# Editing a minibinder against a putative viral single-stranded DNA-binding protein

The starting design is a 75-residue minibinder with four helices, set against a putative single-stranded DNA-binding protein from a viral metagenome.

Target sequence: MNYNLAVLGGNLTRDPELRYTSNGQAVVDMSLAVNRRYSLDGEKKSEVSFFNIVAWGKQAEACANYLAKGSSVLVEGRLQQDTWEKDGQKRSAVKVIANRVEFLGGKKDKDEYYEDKERQQERKEEPVKDEEDESIPF

Starting design: GIYEKMRRLDYILDNVKTPDDSITKEVRSLVRRMAKLVKKLGDDEIRYDFLVLAWDAYNLLRYDDSVMELMKEVN

Modelled complex:
């Protein structure tokens, strides 16, 4: 049997990191946040999973040129398991080797985002700010 | 608040590729303190924003076990 397919939709956690191998081949490292939203007994629930993505060649350069933190993408590729040792223990991780990356758009300015969220939190949690002041001695 | 910590961590993640011991300690401390606030607040959007940053911290610290455990505690 020779089948290995992953299809993931989500948002980049950071700007793509473009690099080149010693023979000049482009490679990009990206991280993708994939949401799972569901209802349990009428209550909305959410869970997020994270995947490291690698793309090569012209696609890697396109990702680096057009994508940024928060960009929505659809990735089709294959899973690759990497193994190594750390402190005498075998470790493993799975990454996605992209065959296609579709750019779905979207990104946000970091400073504007934090300022907006901070303002929203202060309005919602004005009484809760007393809890952060719990660090005030005595 | 939590967004000041997120802003600091995000700055480190953008500007540091090979952290020294001092930066490593700061990143771990930020993630730990943010995780405590995330659990206390119970807000799904804040939890998501934290997990995004914590995942990048996990990778920056080359799969740091303490960061992963903190992520599991809030996810």
């Amino acid at each position: 049997m020779n089948y290995n397919l992953a299809v993931l939709g989500g948002n980049l956690t950071r700007d793509p990191e473009l690099r080149y191998t010693s023979n000049g081949q482009a490679v990009v490292d990206m991280s993708l946040a994939v949401n799972r939203r569901y209802s349990l007994d009428g209550e909305k629930k959410s869970e997020v999973s994270f995947f490291n993505i690698v793309a090569w060649g012209k696609q890697a350069e396109a990702c680096a040129n057009y994508l940024a933190k928060g960009s929505s993408v659809l990735v089709e590729g294959r899973l690759q398991q990497d193994t190594w040792e750390k402190d005498g223990q075998k470790r493993s991780a799975v990454k996605v080797i992209a065959n296609r990356v579709e750019f779905l758009g979207g990104k946000k300015d970091k400073d504007e985002y934090y300022e907006d969220k901070e303002r929203q939190q202060e309005r919602k949690e004005e009484p809760v700010k007393d809890e952060e002041d719990e660090s005030i001695p005595f | 608040g939590i967004y000041e910590k997120m802003r600091r961590l995000d700055y480190i993640l953008d500007n540091v590729k090979t952290p020294d011991d001092s930066i490593t300690k700061e990143v771990r401390s930020l993630v730990r303190r943010m995780a405590k606030l995330v659990k206390k607040l119970g807000d799904d959007e804040i939890r998501y924003d934290f997990l995004v940053l914590a995942w990048d911290a996990y990778n920056l610290l080359r799969y740091d076990d303490s960061v992963m455990e903190l992520m599991k505690e809030v996810n």

The binder's first helix lies along a target helix bearing Lys110, Tyr114 and Glu118. Its third helix crosses the target's strands around Val48 and Phe50 and reaches the target loop holding Thr13 and Arg14, while its fourth helix also meets target Phe50. All structures and outcomes here come from prediction, and no binding has been measured.

Each candidate is built on and compared with the current lead, the best design so far. Its edits are carried forward only if it takes over that role.

## 1. R7Y/D10F/D44T/I46T

What does R7Y/D10F/D44T/I46T do to the starting design?

It is predicted to destabilize the complex. In the first helix, Asp10 gives up salt bridges to target Arg14, Lys69 and Lys110, and its replacement, phenylalanine, only grazes target Tyr114. Binder Tyr7 keeps neither arginine's packing on Tyr114 nor its bridge to target Glu118. The threonines in the third helix make little contact, so lost charge pairing is the likelier cause.

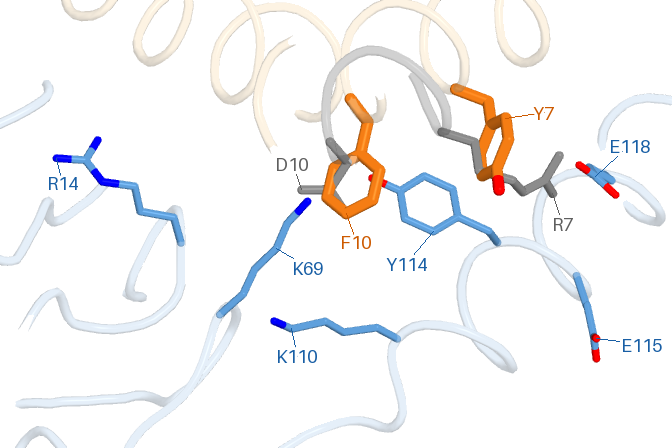
D10F and R7Y near target Arg14, Lys69, Lys110, Tyr114 and Glu118, with old side chains gray, new ones orange and target residues blue. Here and below, any dashes link polar atoms that lie close in one sampled model; the text follows the consensus of the predictions, so the two can differ.

## 2. D10T/L41F/D49E/Y63L

How does D10T/L41F/D49E/Y63L fare?

Predicted binding is weaker. The binder's neutral Thr10 cannot replace the aspartate's salt bridges, and its loop residue Leu63 loses tyrosine's packing against target Trp84. Binder Glu49 leaves target Tyr113 for a salt bridge with Lys110, while binder Phe41 finds no partner. The cost cannot be assigned to any one edit.

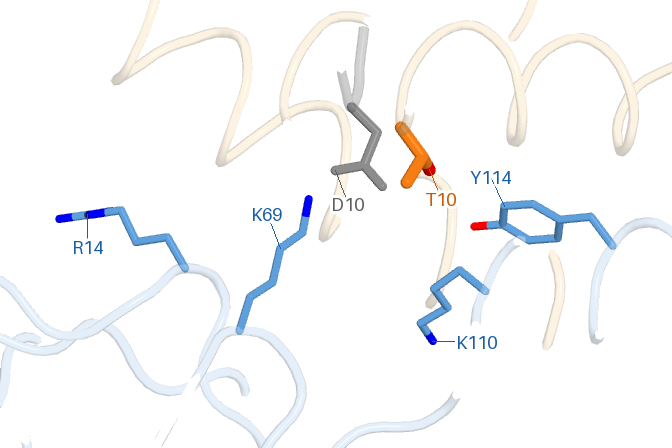
D10T beside target Arg14, Lys69, Lys110 and Tyr114.

## 3. R7E/R47N

What follows from replacing two arginines with R7E/R47N?

The predicted effect is strongly negative. In the current lead, Arg7 pairs with target Glu118, and Arg47 hydrogen-bonds to target Ser46, including its backbone. A glutamate might repel Glu118 and an asparagine might fall short of Ser46, but the candidate cannot be placed reliably enough to check either idea.

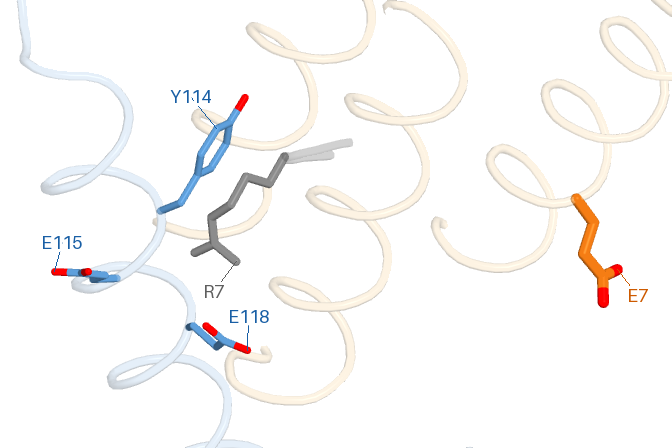
R7E laid onto the current lead's pose, with target Tyr114, Glu115 and Glu118.

## 4. E4N/D65W

How does the interface respond to E4N/D65W?

The modelled interface deteriorates. Asp65, in the binder's fourth helix, forms a salt bridge with target Arg91, whereas tryptophan makes no lasting contact. Binder Glu4 has only a faint contact with target Glu118 to lose, which suggests that the missing bridge matters more. New packing between binder Leu41 and target Val128 does not make up the difference.

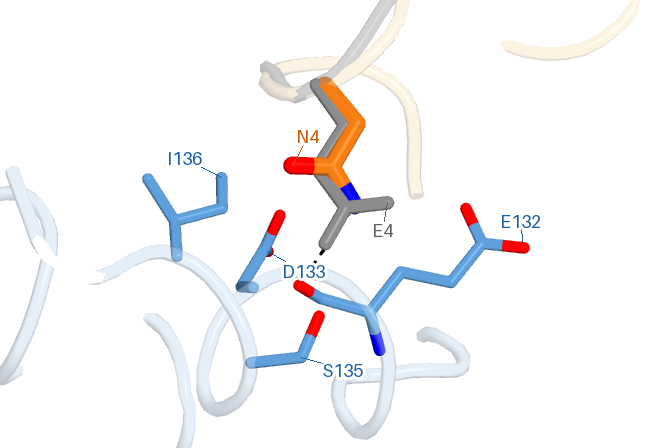
E4N with the old binder laid onto the new pose, near target Glu132, Asp133, Ser135 and Ile136.

## 5. R62K

What is the effect of R62K?

Predicted binding is essentially unchanged, so the edit is not kept. Arg62 sits in a binder loop and merely brushes target Lys86. Lysine drops that contact but preserves the charge, and little seems to be at stake.

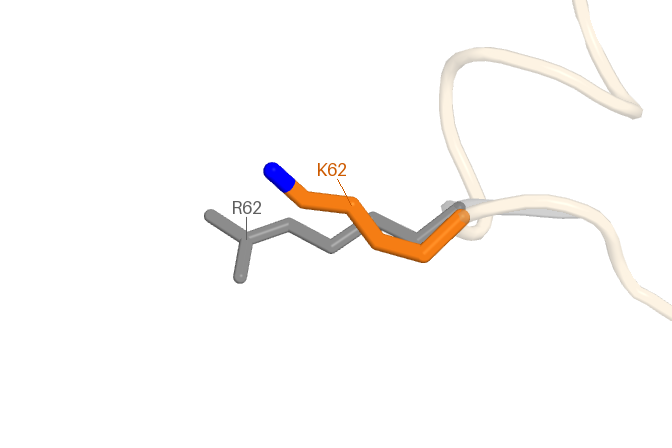
R62K, with no target residue close enough to be drawn.

## 6. K40E/L41E

What happens when K40E/L41E adds acids to the second helix?

The predicted effect is neutral. Binder Lys40 has no regular partner, Leu41 only skims target Gln121, and neither glutamate engages the target. A hydrogen bond appears between the backbone of binder Met6 and target Tyr114, without evident benefit.

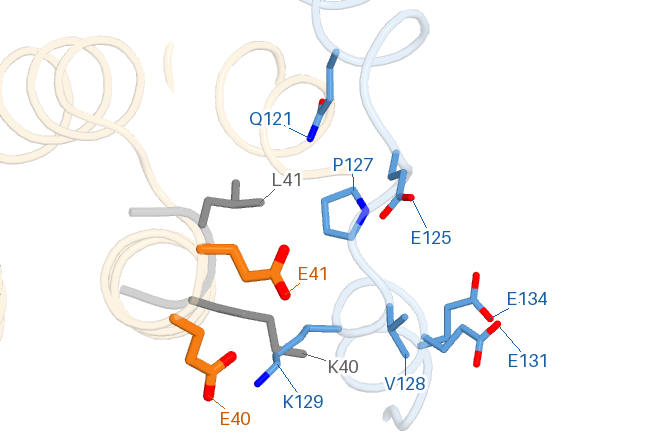
K40E and L41E near target Gln121, Glu125, Val128 and Lys129.

## 7. S22A/K40A/F50Y/D56N

How does S22A/K40A/F50Y/D56N compare with the current lead?

It is predicted to stabilize the complex and becomes the current lead. In the third helix, Asn56 trades aspartate's salt bridge with target Arg14 for a hydrogen bond, keeps a bond to target Thr13 and adds one to that residue's backbone. An amide both donates and accepts hydrogen bonds, which may suit this loop.

Binder Ala40 now rests against target Val128, while Ala22 and Tyr50 stay out of the interface. Elsewhere, binder Lys5 gains a bridge to target Asp130, and binder Asp10 and Asp14 lose theirs to Arg14. The credit belongs to the edits as a set.

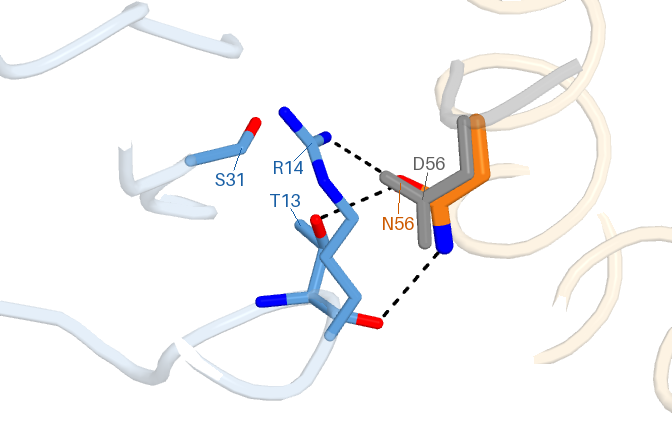
D56N beside target Thr13, Arg14 and Ser31.

## 8. R33Y/R62N

What comes of R33Y/R62N?

The modelled interface is about as good as before, and the current lead stays. Position 33, in the second helix, exchanges packing on target Asp133 for packing on Ile136. Binder Asn62 is as marginal as the arginine it replaces. The bridge from binder Lys5 to target Asp130 disappears at no clear net cost.

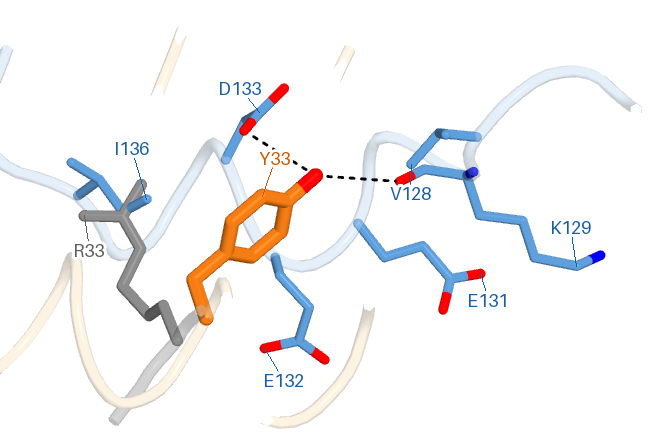
R33Y near target Glu131, Glu132, Asp133 and Ile136.

## 9. D49E

What does D49E do on its own?

Predicted binding is stronger, and the edit is carried forward. In the third helix, both acids hydrogen-bond to target Tyr113 and lie against it. Glutamate's extra methylene may allow a more comfortable geometry, though the contacts themselves do not explain the gain. The same edit is part of candidate 2, a reminder that a group's outcome need not apply to each member.

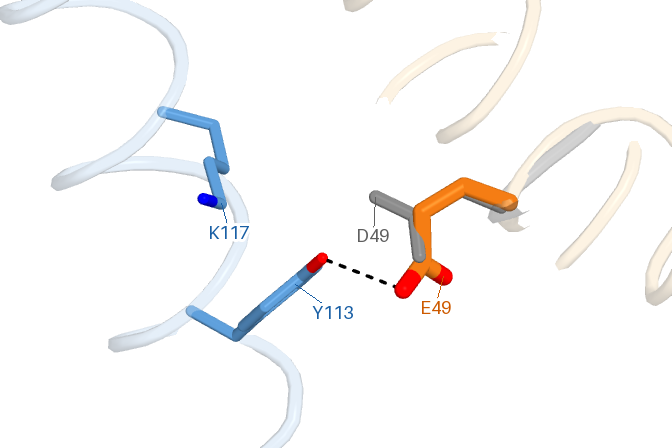
D49E beside target Tyr113 and Lys117.

## 10. K36A/E69A

What happens when K36A/E69A trims two charged side chains?

The predicted effect is negative. These positions, in the second and fourth helices, hold no persistent target contact before or after. Yet binder Glu49 loses its hydrogen bond to target Tyr113, binder Val52 its packing on target Phe50, and binder Lys17 its bridge to target Glu17, with some packing gained elsewhere. The cause is presumably indirect.

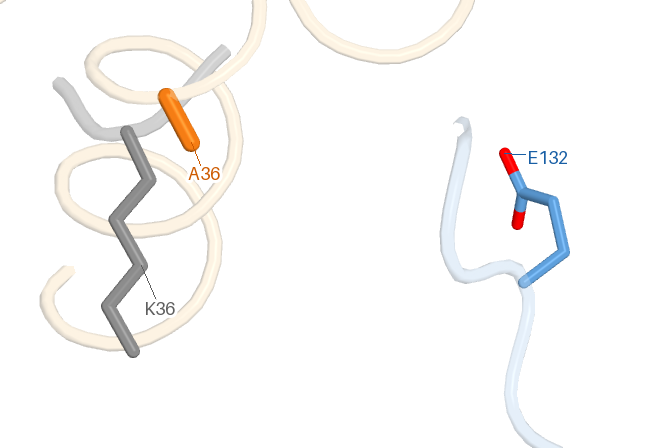
K36A near target Glu132.

## 11. R7A/E45R

Where does R7A/E45R leave the design?

Predicted binding stays about level, and the edits are not adopted. The binder shifts, losing the salt bridges from its Arg7 to target Glu118 and from its Glu45 to target Lys117, among others. The contacts do not explain this tolerance, but neither bridge appears indispensable.

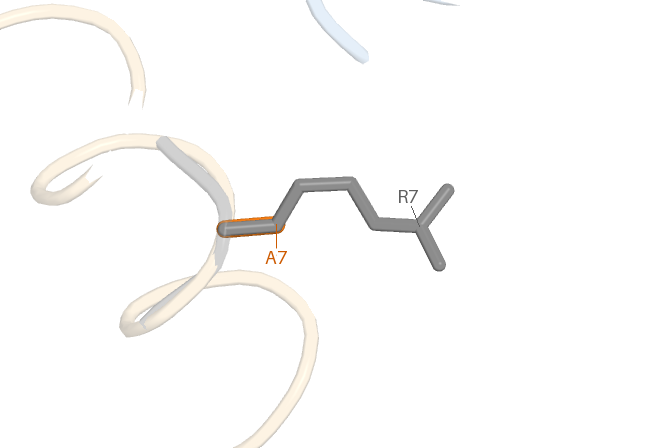
R7A with the old binder laid onto the new pose and no target residue near enough to be drawn.

## 12. L13V/T18E

How does L13V/T18E affect the complex?

The modelled interface improves, making this candidate the current lead. In the first helix, Leu13 hydrogen-bonds through its backbone to target Arg14, which Val13 scarcely reaches. Binder loop position 18 has no steady partner as either residue. No new contact accounts for the gain, which might arise within the binder itself.

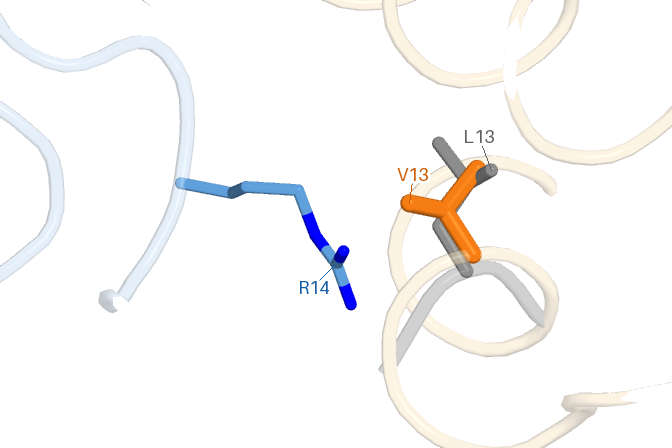
L13V beside target Arg14.

## 13. D14S

What results from D14S in the first helix?

The predicted effect is negligible, so Asp14 is retained. Its salt bridge with target Lys110 dwindles to a light touch from serine, and binder Asp43 loses its bridge to target Lys124. Salt bridges exposed to water often contribute little, which may be the case here.

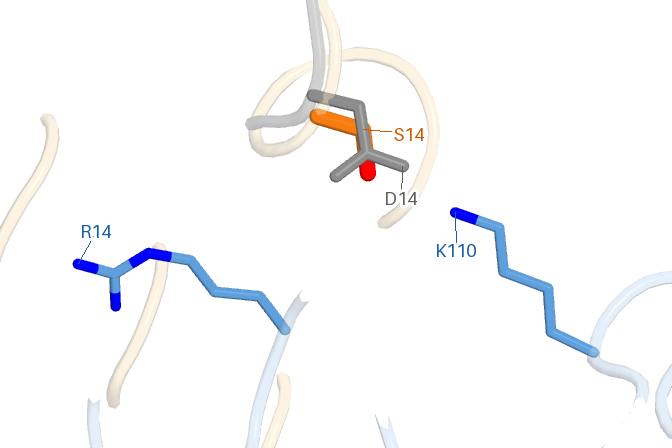
D14S near target Arg14 and Lys110.

## 14. G1S/K36I/R47G/L51V

How does the candidate carrying G1S/K36I/R47G/L51V perform?

Predicted binding is far weaker, and no dependable bound arrangement emerges. In the current lead, Leu51 nestles against target Val48 and Phe50, Arg47 bonds to the backbone of target Ser46, and Lys36 pairs with target Glu131, while Gly1 is peripheral. Valine has less reach than leucine, and glycine both removes a side chain and tends to loosen a helix. Together they could undermine the third helix's hold on the strands.

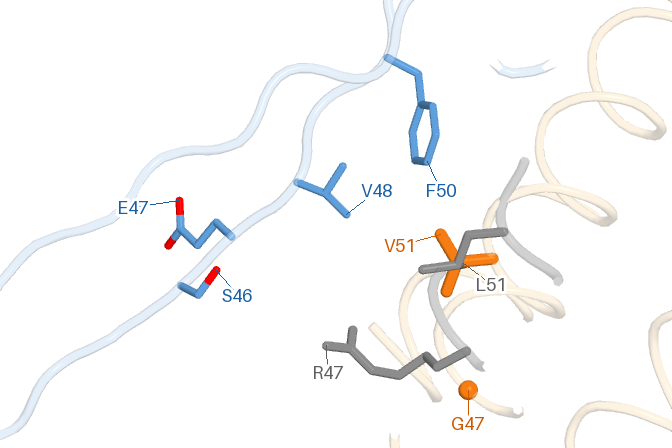
L51V and R47G with target Ser46, Glu47, Val48 and Phe50.

## 15. E4Q/R7H/L51A/N75Q

What is the outcome of E4Q/R7H/L51A/N75Q?

It is predicted to destabilize the complex greatly. Binder Ala51 still meets target Phe50 but no longer Val48, and binder Gln75 loses asparagine's hydrogen bond to the Val48 backbone. Binder Arg47 and Tyr48 also let go of target Ser46 and Ala33. In the first helix, His7 adds a hydrogen bond to target Asp111 and Gln4 grazes target Glu118, apparently too little to offset the losses along the strands.

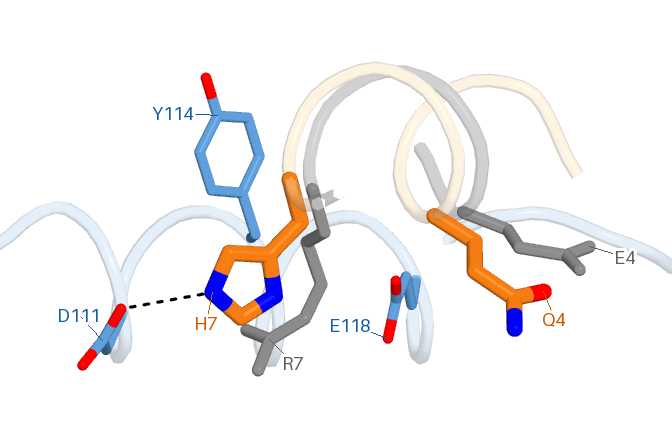
R7H and E4Q near target Asp111, Tyr114 and Glu118.

## 16. S29T/R32D/E45V/L51Q

What does S29T/R32D/E45V/L51Q bring?

The modelled interface deteriorates. Binder Gln51 still lies against target Val48 and Phe50, but a polar amide is probably a poorer match for that hydrophobic patch. Binder Val45 cannot bridge to target Lys117, and the second-helix edits remove faint contacts with the target's tail. Binder Arg47 and Asn75 also lose their bonds to the target backbone, so several causes are possible.

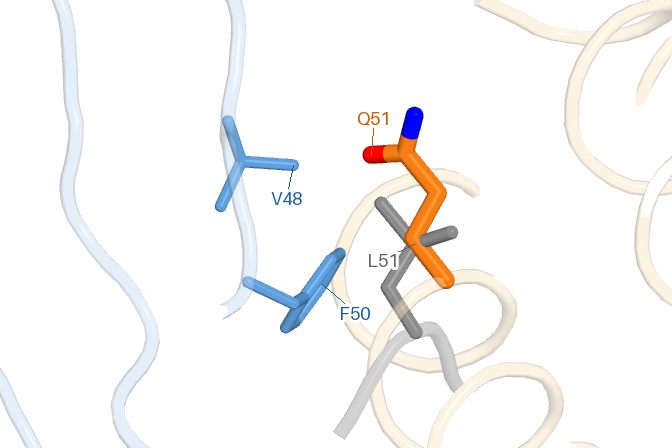
L51Q beside target Val48 and Phe50.

## 17. N59L

How does N59L, in the third helix, turn out?

Predicted binding is weaker. Binder Asn59 hydrogen-bonds to target Asn52, whereas leucine cannot and only brushes target Arg14 and Ser31. Nearby, binder Trp55 loses its packing on Asn52 and gains some on target Thr13. Because this edit stands alone, it is good evidence that the site prefers a polar partner.

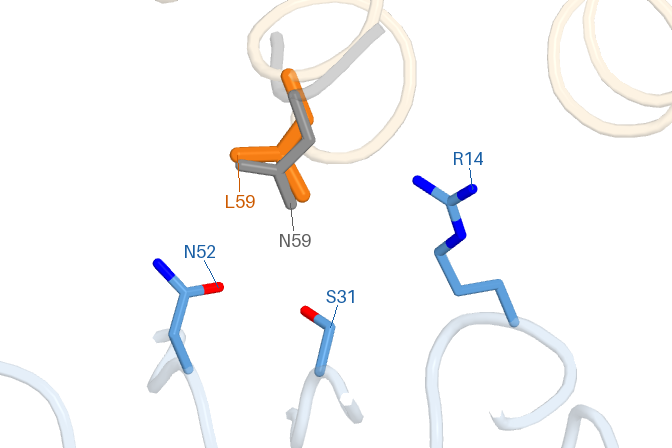
N59L near target Arg14, Ser31 and Asn52.

## 18. R28K/L51I

What happens with R28K/L51I?

The predicted effect is large and negative. Binder Ile51 still contacts target Val48 and Phe50, but binder Tyr48 parts from target Ala33, and binder Trp55 from target Ser31 and Asn52, despite new polar contacts elsewhere. Isoleucine branches close to the backbone and may alter how the third helix sits. Lys28, in the second helix, also loses arginine's packing on target Phe138, so either edit may contribute.

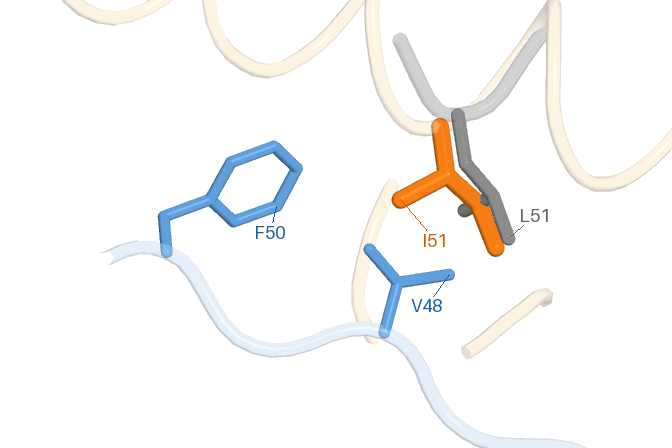
L51I beside target Val48 and Phe50.

## 19. A40P/L53R/W55F/N56Q

How does the complex respond to A40P/L53R/W55F/N56Q?

The modelled interface deteriorates sharply, and the binder moves. Its Phe55 packs against the strands but lacks the ring NH that lets tryptophan bond to target Ser31. Binder Gln56 stays against target Arg14 yet loses the hydrogen bonds to Thr13. Binder Pro40 and Arg53 make no lasting contact, and proline may distort the second helix. These effects cannot be separated.

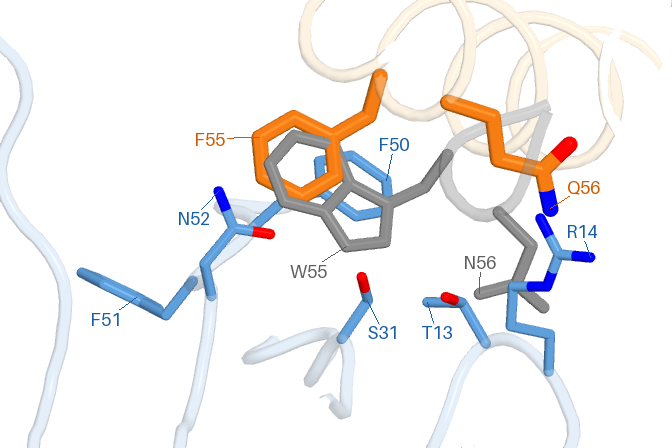
W55F and N56Q with target Thr13, Arg14, Ser31, Phe50, Phe51 and Asn52.

## The final design and what the target wants

The best design is candidate 12, which carries L13V/T18E/S22A/K40A/D49E/F50Y/D56N. Its predicted binding is far stronger than that of the starting design, and its interface is modelled with confidence.

Final design: GIYEKMRRLDYIVDNVKEPDDAITKEVRSLVRRMAKLVKALGDDEIRYEYLVLAWNAYNLLRYDDSVMELMKEVN

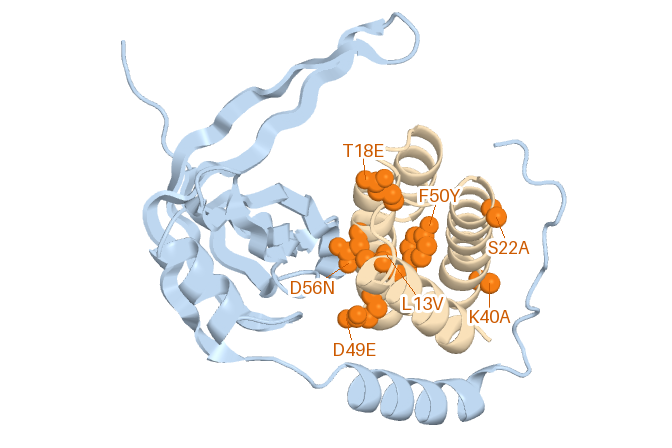
The whole final complex, with the target pale blue, the binder pale orange and side chains that differ from the start as orange spheres.

The predictions favor a third helix seated closely on the target's strands, with binder Leu51 against target Val48 and Phe50. Every candidate with valine, alanine, glutamine or isoleucine there does worse, although each carries other edits. Binder Val52, Trp55 and Met71 supply further nonpolar packing on target Phe50.

Around that patch, the predictions favor hydrogen-bonding side chains of suitable reach: Trp55 for target Ser31, Asn56 for target Thr13, and Arg47 and Asn75 for the target's strand backbone. Single edits give the clearest support to Glu49 over aspartate at target Tyr113, and to Asn59 over leucine at target Asn52.

Farther out, they favor acids at binder positions 10 and 65, facing target Lys69 and Arg91, though that evidence comes from combined edits. Binder positions 14, 45 and 62 appear more tolerant. The changes to avoid are swapping those two acids for uncharged residues, stripping hydrogen-bonding groups from the third helix, and altering the size or branching of Leu51.